User: The target is a DUF3775 domain-containing protein from Chromatiaceae. What site does my minibinder face?

Target sequence: MLHIRLEALCFIIAKAREFQAKEGVVIPESPENPSDDWAMQVLADHGNDYSVREIQDTLAEFNGRQRAELIALMWLGRGDYDIEEWEVAVDDALGDLSVRAAEYLLAHPMVSDYLEEGLIAHGYYCNE

Starting binder sequence: SPEISEEDLEELREIVMELAGIYGPFDLIPLVAKAMRARTRKSLENILKMARRQRDEIIRRLEEEGESPRDREILELLEEVIELVEEMIERLQ

A model of the two together, with the target as the first chain:
């Protein structure tokens, strides 16, 4: 069961898609650095982007479980987990990763598509 | 044997932990978690899918951006994961 309102999820997906579509934005598909600096570098390069700010503001209102669910939703849509593994995926996303959820998610060039596929796996759709 | 050997599980975990130390543990949390939890053919199939996806990305990166000793090391470790997991799955059939 998702603990994030559908409207908030669809807003995040739309804003992530807007960010990814902007001319001149280059998001690496893999880390250039073995630490988590990769996610922070994306924010350092794009920290004033309006879409990024809107996502950050939205996630600032989320609790730790909701942030972990958002990360697990991307993993589900990417195929790392199947729907029967949902609670395991959420548990794997808790902790340090969920604290930096916006940074982690926005570092993935396909994040909007993955989130949407994960949402569909839960039986929900945006724009309808 | 229909079960995954503990020796194979230990070897898999060692390679994945080495890979996470180079690649960055943040990016590989699903792979690490699944490797630590692996007990079934399905879990091995998921690991294989994830490792092949990462290998394909590293290969593309090497072709487009040129040689990198770090990326070559990542590729070699990913190929070790793939080969080991393929053998483990084969033994379960």
């Amino acid at each position: 069961m998702l603990h994030i309102r559908l409207e908030a999820l669809c807003f995040i997906i739309a804003k992530a898609r807007e960010f990814q579509a902007k001319e001149g934005v280059v998001i690496p598909e893999s880390p250039e650095n073995p630490s988590d600096d990769w996610a922070m570098q994306v924010l350092a390069d794009h920290g004033n982007d309006y879409s990024v700010r809107e996502i950050q503001d939205t996630l600032a209102e989320f609790n730790g479980r909701q942030r972990a669910e958002l990360i697990a939703l991307m993993w589900l849509g990417r195929g790392d987990y199947d729907i029967e593994e949902w609670e395991v995926a959420v548990d794997d996303a808790l902790g340090d990763l969920s604290v930096r959820a916006a940074e982690y998610l926005l570092a993935h060039p396909m994040v909007s598509d993955y989130l949407e596929e994960g949402l569909i796996a839960h039986g929900y759709y945006c724009n309808e | 044997s229909p079960e995954i050997s503990e020796e194979d599980l230990e070897e898999l975990r060692e390679i994945v932990m080495e890979l996470a130390g180079i690649y960055g543990p943040f990016d590989l949390i699903p792979l690490v978690a699944k490797a630590m939890r692996a007990r079934t053919r399905k879990s091995l199939e998921n690991i294989l899918k994830m490792a092949r996806r990462q290998r394909d990305e590293i290969i593309r990166r090497l072709e487009e951006e040129g040689e990198s000793p770090r990326d070559r090391e990542i590729l070699e470790l990913l190929e070790e994961v793939i080969e080991l997991v393929e053998e483990m799955i084969e033994r379960l059939q």

Expert: The site spans helices and loops, mixing the target's hydrophobic Trp38, Trp75, Tyr81 and Leu97 with its acidic Asp80, Asp82, Glu85 and Asp92. All structures and binding outcomes here are computed, not measured. Every swap is in the binder, and each variant is compared with the baseline, the best design so far.

User: How would phenylalanine in place of Ile29 change engagement with the target?

Expert: It weakens predicted engagement. The ring keeps isoleucine's contacts with target Trp75 and Leu97 and adds target Asp92, so the contacts alone don't explain the decline.

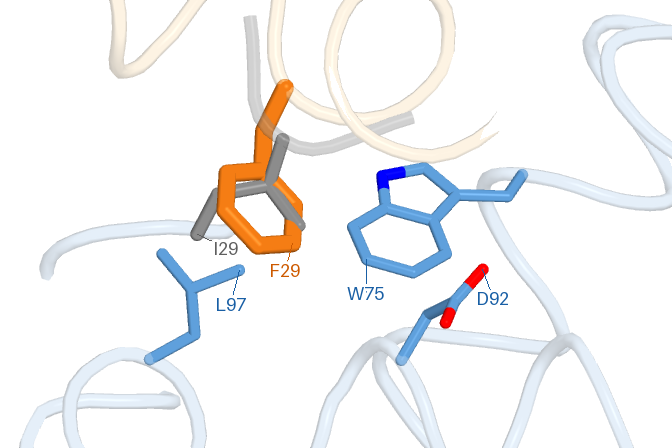
Phenylalanine in place of Ile29 near target Trp75, Asp92 and Leu97, with the old side chain gray, the new one orange and target residues blue. These views use one predicted model apiece and draw its polar contacts as dashes; the text follows the consensus of the predictions, so the two can differ.

User: What happens with tyrosine in place of Asp27, isoleucine in place of Arg37 and glutamate in place of Arg53?

Expert: Predicted binding deteriorates sharply, and no reliable pose emerges. The arginines form salt bridges with target Asp92 and Asp80 in the baseline. Losing those may hurt, though the three effects can't be separated.

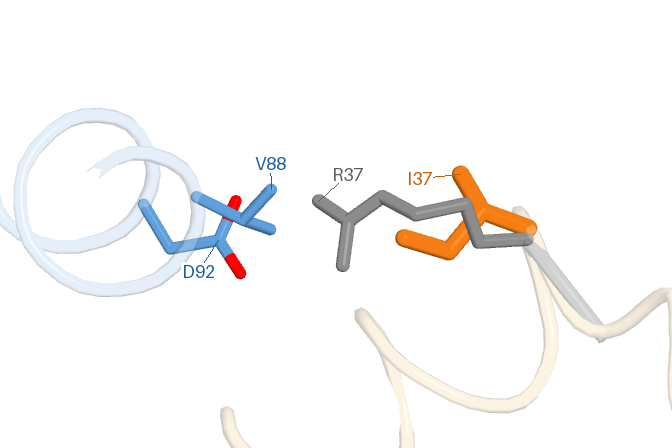
Isoleucine in place of Arg37, overlaid on the baseline pose near target Val88 and Asp92.

User: How does affinity change with methionine in place of Tyr23, tyrosine in place of Pro30 and asparagine in place of Glu57?

Expert: Predicted affinity falls steeply, leaving the binder's placement uncertain. Of the replaced residues, only Pro30 has steady contacts, against target Trp75, Asp80 and Tyr81, making its swap the main suspect.

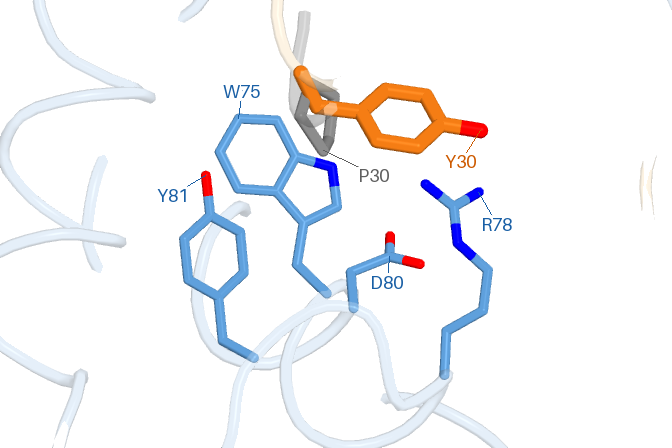
Tyrosine in place of Pro30, overlaid on the baseline pose near target Trp75, Asp80 and Tyr81.

User: Should I expect isoleucine in place of Pro30 alone to boost binding?

Expert: No, expect a large decline. This swap is enough to leave the complex without a dependable pose. Proline's compact ring probably fits against target Trp75 and Tyr81 in a way larger side chains cannot.

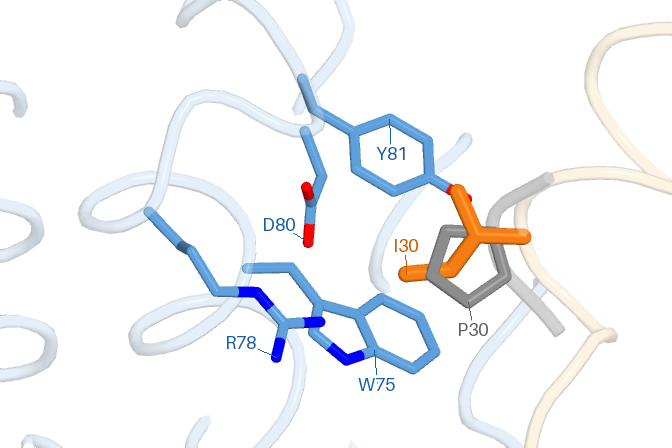
Isoleucine in place of Pro30 near target Trp75, Asp80 and Tyr81.

User: True or false: phenylalanine in place of Gly21, with leucine in place of Ile29, would favor binding.

Expert: False; the pair is predicted to disfavor it. Leucine meets target Asp92 but gives up isoleucine's hydrophobic contacts with target Trp75 and Leu97, a plausible cost. Phe21, in the first helix, finds no lasting partner.

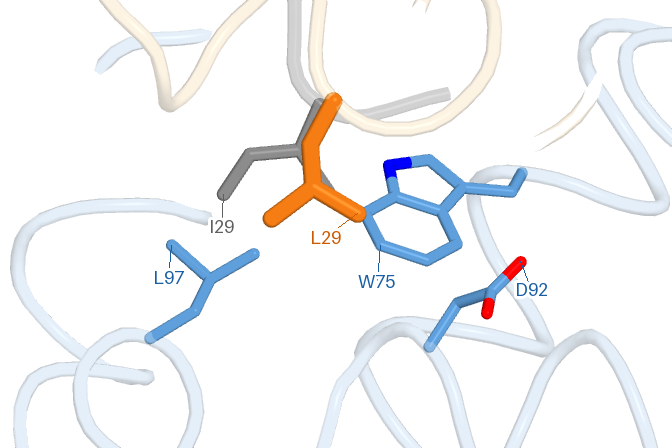
Leucine in place of Ile29 near target Trp75, Asp92 and Leu97.

User: How would arginine in place of Asn46 change engagement?

Expert: It strengthens modelled engagement and joins the baseline. Asparagine, in the third helix, only grazes target Glu85. Arginine forms salt bridges with target Asp82 and Glu85 and hydrogen bonds to the backbone of target Gly79 and Asp80. Its length and positive charge appear to suit this acidic loop.

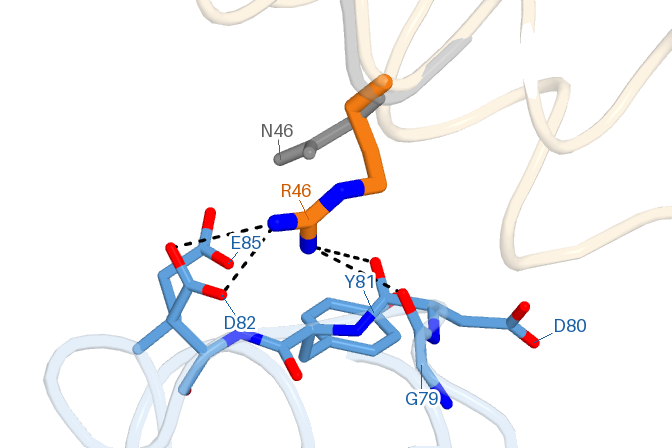
Arginine in place of Asn46 near target Gly79, Asp80, Asp82 and Glu85.

User: What happens to binding with lysine in place of Arg70?

Expert: Predicted binding stays about level, so the swap isn't kept. This fourth-helix position goes from brushing target Pro34 to resting against it, with no change of charge.

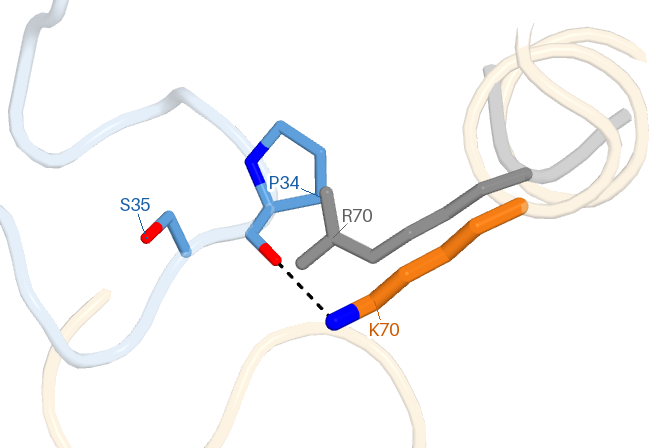
Lysine in place of Arg70 near target Pro34 and Ser35.

User: How does affinity respond to isoleucine in place of Tyr23, lysine in place of Arg53 and leucine in place of Asp71?

Expert: Computed affinity drops. Lys53 hydrogen bonds to the backbone of target Arg78 but lacks arginine's salt bridge to target Asp80, while the other two new residues make only glancing contact. Positive charge alone may not suffice at position 53, though contacts also change elsewhere.

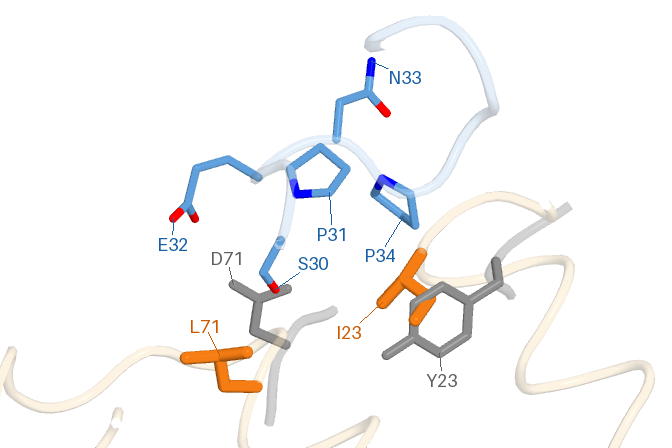
Isoleucine in place of Tyr23 and leucine in place of Asp71 near target Ser30 through Pro34.

User: Should I expect a boost from aspartate in place of Lys34 and leucine in place of Arg37?

Expert: No, expect a steep decline, with no trustworthy pose. These second-helix swaps remove salt bridges to target Glu85 and Asp92, and the acidic surface probably repels the new aspartate.

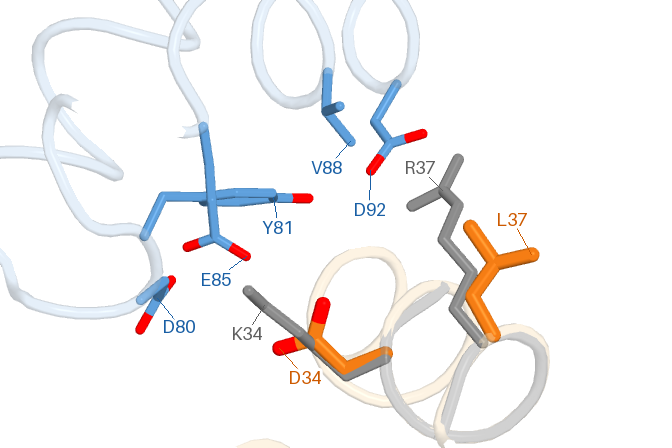
Aspartate in place of Lys34 and leucine in place of Arg37, overlaid on the baseline pose near target Tyr81, Glu85 and Asp92.

User: True or false: tryptophan in place of Arg53, with lysine in place of Arg70, would favor binding.

Expert: False; modelled binding is weaker. Tryptophan still lies against target Arg78, but the bridge to target Asp80 disappears and the binder shifts. Since Lys70 alone is about neutral, tryptophan is the likelier cause.

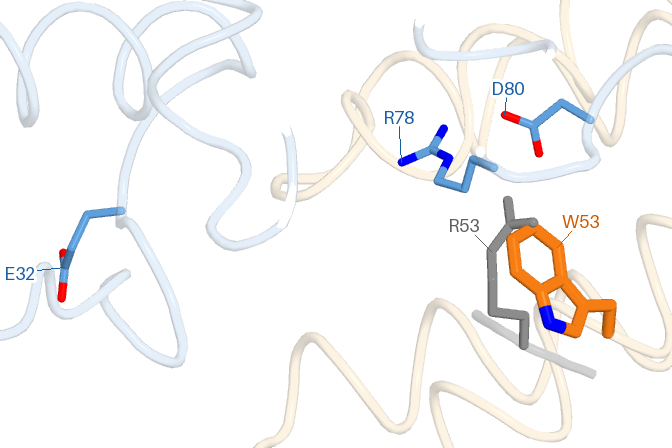
Tryptophan in place of Arg53 near target Glu32, Arg78 and Asp80.

User: How would methionine in place of Tyr23, histidine in place of Lys34 and lysine in place of Arg70 change engagement?

Expert: They strengthen predicted engagement, and all three enter the baseline. His34 keeps the hydrogen bond to target Asp80's backbone and the contact with target Tyr81, but loses the bridge to target Glu85. Lys70 hydrogen bonds to the backbone of target Pro31 and Glu32, and Met23 has no steady partner. The added bonds may help, but the gain belongs to the combination.

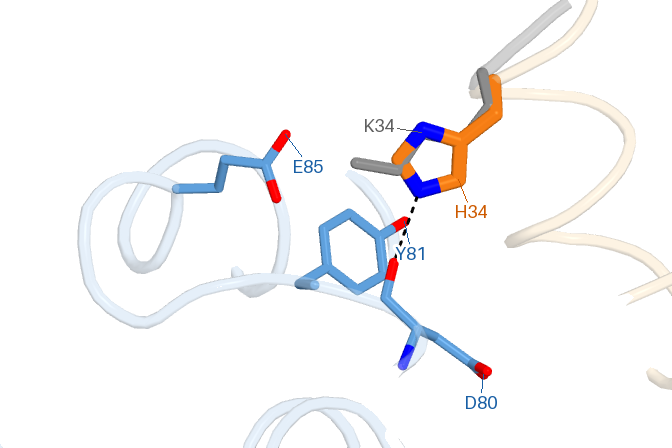
Histidine in place of Lys34 near target Asp80, Tyr81 and Glu85.

User: What happens when the binder carries tyrosine in place of Lys42?

Expert: Binding is expected to stay about level, and the baseline keeps lysine. The pose shifts, and a hydrogen bond to target Asp82 replaces the salt bridge, perhaps compensating for it.

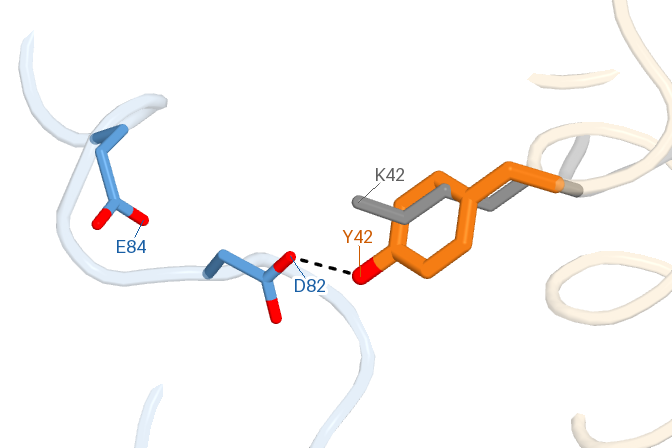
Tyrosine in place of Lys42 near target Asp82 and Glu84.

User: How does affinity change with glutamine in place of His34, tryptophan in place of Arg53 and threonine in place of Val81?

Expert: Predicted affinity is far lower, with no convincing pose. Val81 has no steady target contact, whereas His34 and Arg53 both hold target Asp80, so disturbing them together may be the problem.

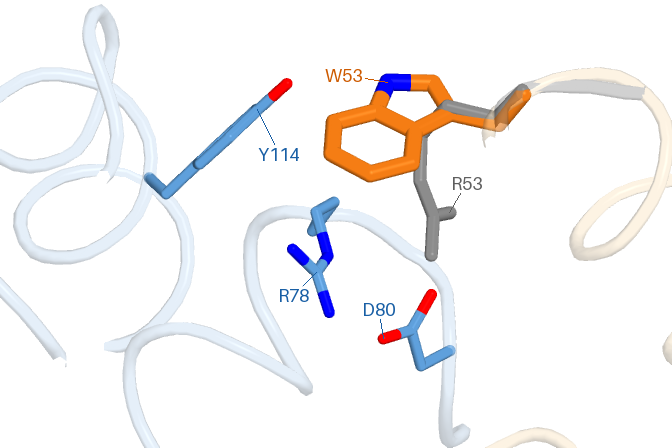
Tryptophan in place of Arg53, overlaid on the baseline pose near target Arg78, Asp80 and Tyr114.

User: Should I expect isoleucine in place of Arg53 to boost binding?

Expert: No, expect a large decline. Arginine lies along target Arg78, despite their like charges, and bridges to target Asp80. Isoleucine sustains neither contact, presumably because it is short and uncharged.

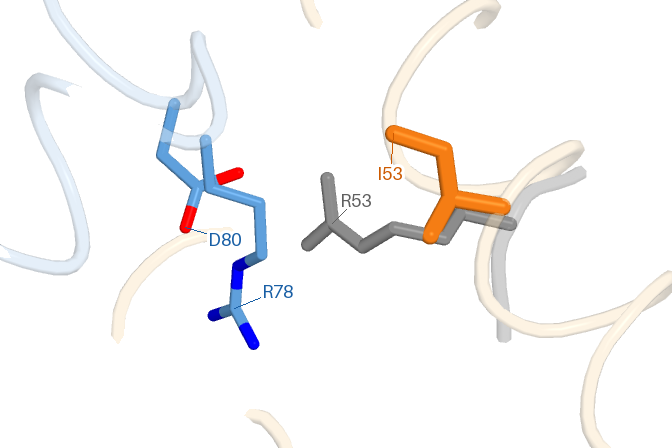
Isoleucine in place of Arg53 near target Arg78 and Asp80.

User: True or false: leucine in place of Lys42, with arginine in place of Met50, would favor binding.

Expert: False; predicted binding is much worse, and the pose is unresolved. Leucine cannot bridge to target Asp82, and arginine may fit poorly where methionine rests on target Asp80. Tyrosine's tolerance at position 42 points toward Arg50, without isolating it.

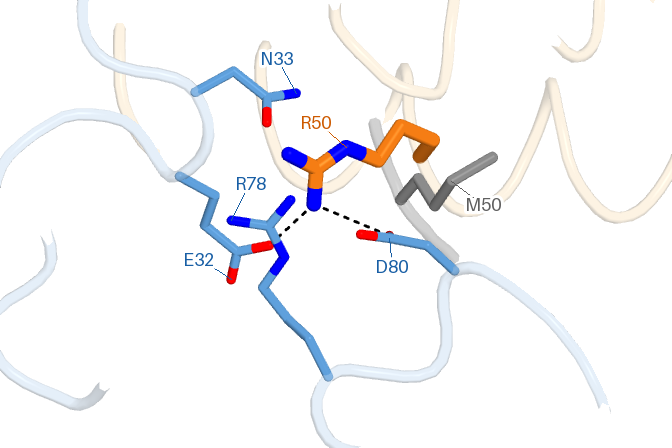
Arginine in place of Met50 near target Glu32, Arg78 and Asp80.

User: How would methionine in place of Phe26, alanine in place of Glu65 and arginine in place of Lys70 change engagement?

Expert: They leave modelled engagement about unchanged, and none is kept. Met26 retains target Asp96 and Leu97 but loses target Trp38, while Ala65 gives up only faint contacts. Arg70 trades lysine's backbone hydrogen bonds for a bond to target Ser30.

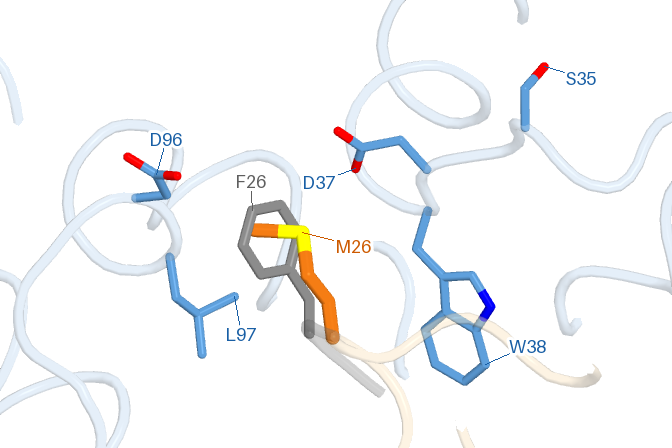
Methionine in place of Phe26 near target Trp38, Asp96 and Leu97.

User: What happens to binding with valine in place of Glu65?

Expert: Computed binding stays roughly level, so the baseline stands. Glutamate skims target Val26, Pro28 and Glu29, and valine merely skims target Ile27. New contacts elsewhere, including binder Arg61 against that isoleucine, bring no clear benefit.

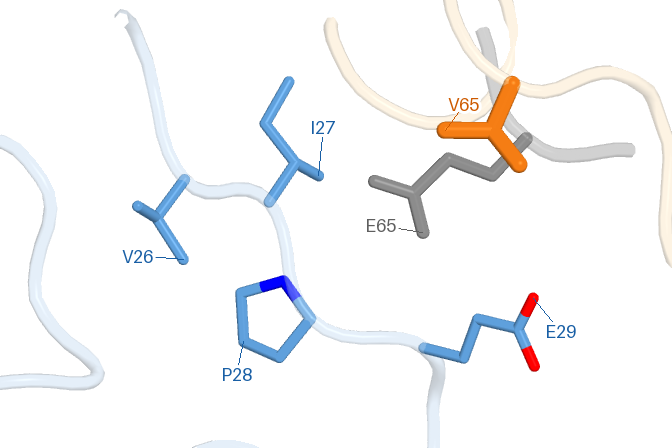
Valine in place of Glu65 near target Val26 through Glu29.

User: How do phenylalanine in place of Pro30 and lysine in place of His34 change affinity?

Expert: They greatly lower predicted affinity, and the binder has no reliable placement. Lys34 is accommodated in earlier baselines, so the likelier cause is a bulky ring crowding proline's spot against target Trp75 and Tyr81.

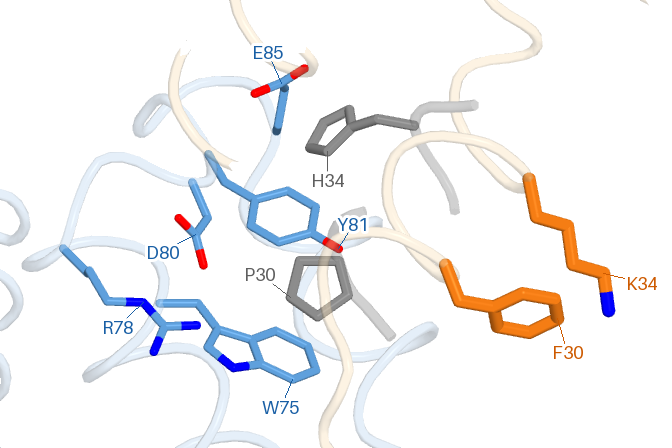
Phenylalanine in place of Pro30 and lysine in place of His34, overlaid on the baseline pose near target Trp75, Asp80, Tyr81 and Glu85.

User: Should I expect a boost from phenylalanine in place of Asp27 and arginine in place of Glu65?

Expert: Yes, a boost is predicted, and both are kept. In the binder's loop, Asp27 hardly reaches target Trp38, whereas phenylalanine nestles against target Trp38, Tyr104, Ala107 and His108. Arg65 bridges to target Glu29 and hydrogen bonds to target Ile27's backbone. Both aromatic packing and charge pairing plausibly contribute, in unknown shares.

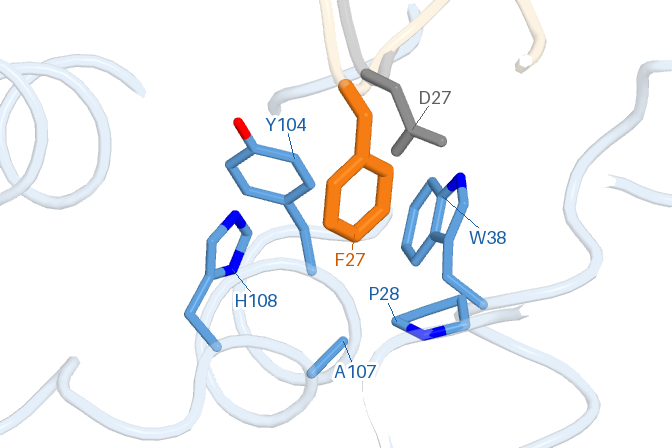
Phenylalanine in place of Asp27 near target Trp38, Tyr104, Ala107 and His108.

User: Which design comes out best overall?

Expert: The one carrying Met23, Phe27, His34, Arg46, Arg65 and Lys70. Its predicted binding is far better than the starting binder's, and its interface is modelled with confidence.

Its sequence is: SPEISEEDLEELREIVMELAGIMGPFFLIPLVAHAMRARTRKSLERILKMARRQRDEIIRRLEERGESPKDREILELLEEVIELVEEMIERLQ

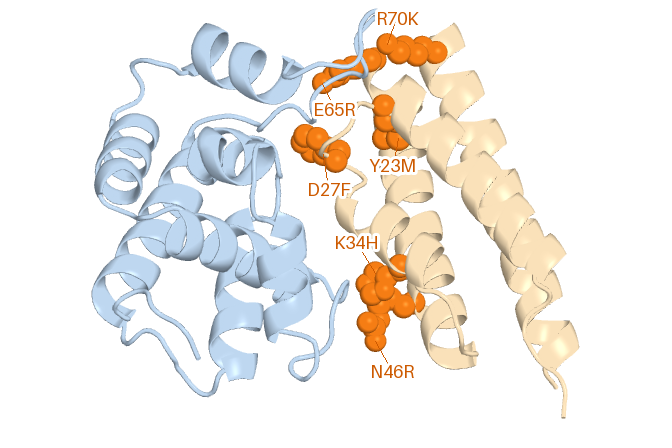
The whole final complex, with the target pale blue, the binder pale orange and side chains that differ from the start as orange spheres.

User: What does this target want from a binder?

Expert: The predictions favor a closely fitted hydrophobic patch on the binder: Phe26 and Phe27 around target Trp38, Ile29 against target Trp75 and Leu97, and compact Pro30 against target Trp75 and Tyr81.

Beside it, they favor long, positive side chains that reach the target's acids, most clearly Arg46 for target Asp82 and Glu85, and Arg53 for target Asp80. Binder Arg37 and Arg65 pair with target Asp92 and Glu29, binder His34 and Lys70 hydrogen bond to the target's backbone, and binder Met50 rests on target Asp80, though the evidence for those side chains comes from combined swaps. Position 42 accepts lysine or tyrosine.

They disfavor larger residues at position 30, phenylalanine and possibly leucine at 29, and replacing Arg53. Combinations that remove Arg37 or put arginine at 50 also fare badly, so even on this acidic target, positive charge appears useful only where the side chain fits and reaches a partner.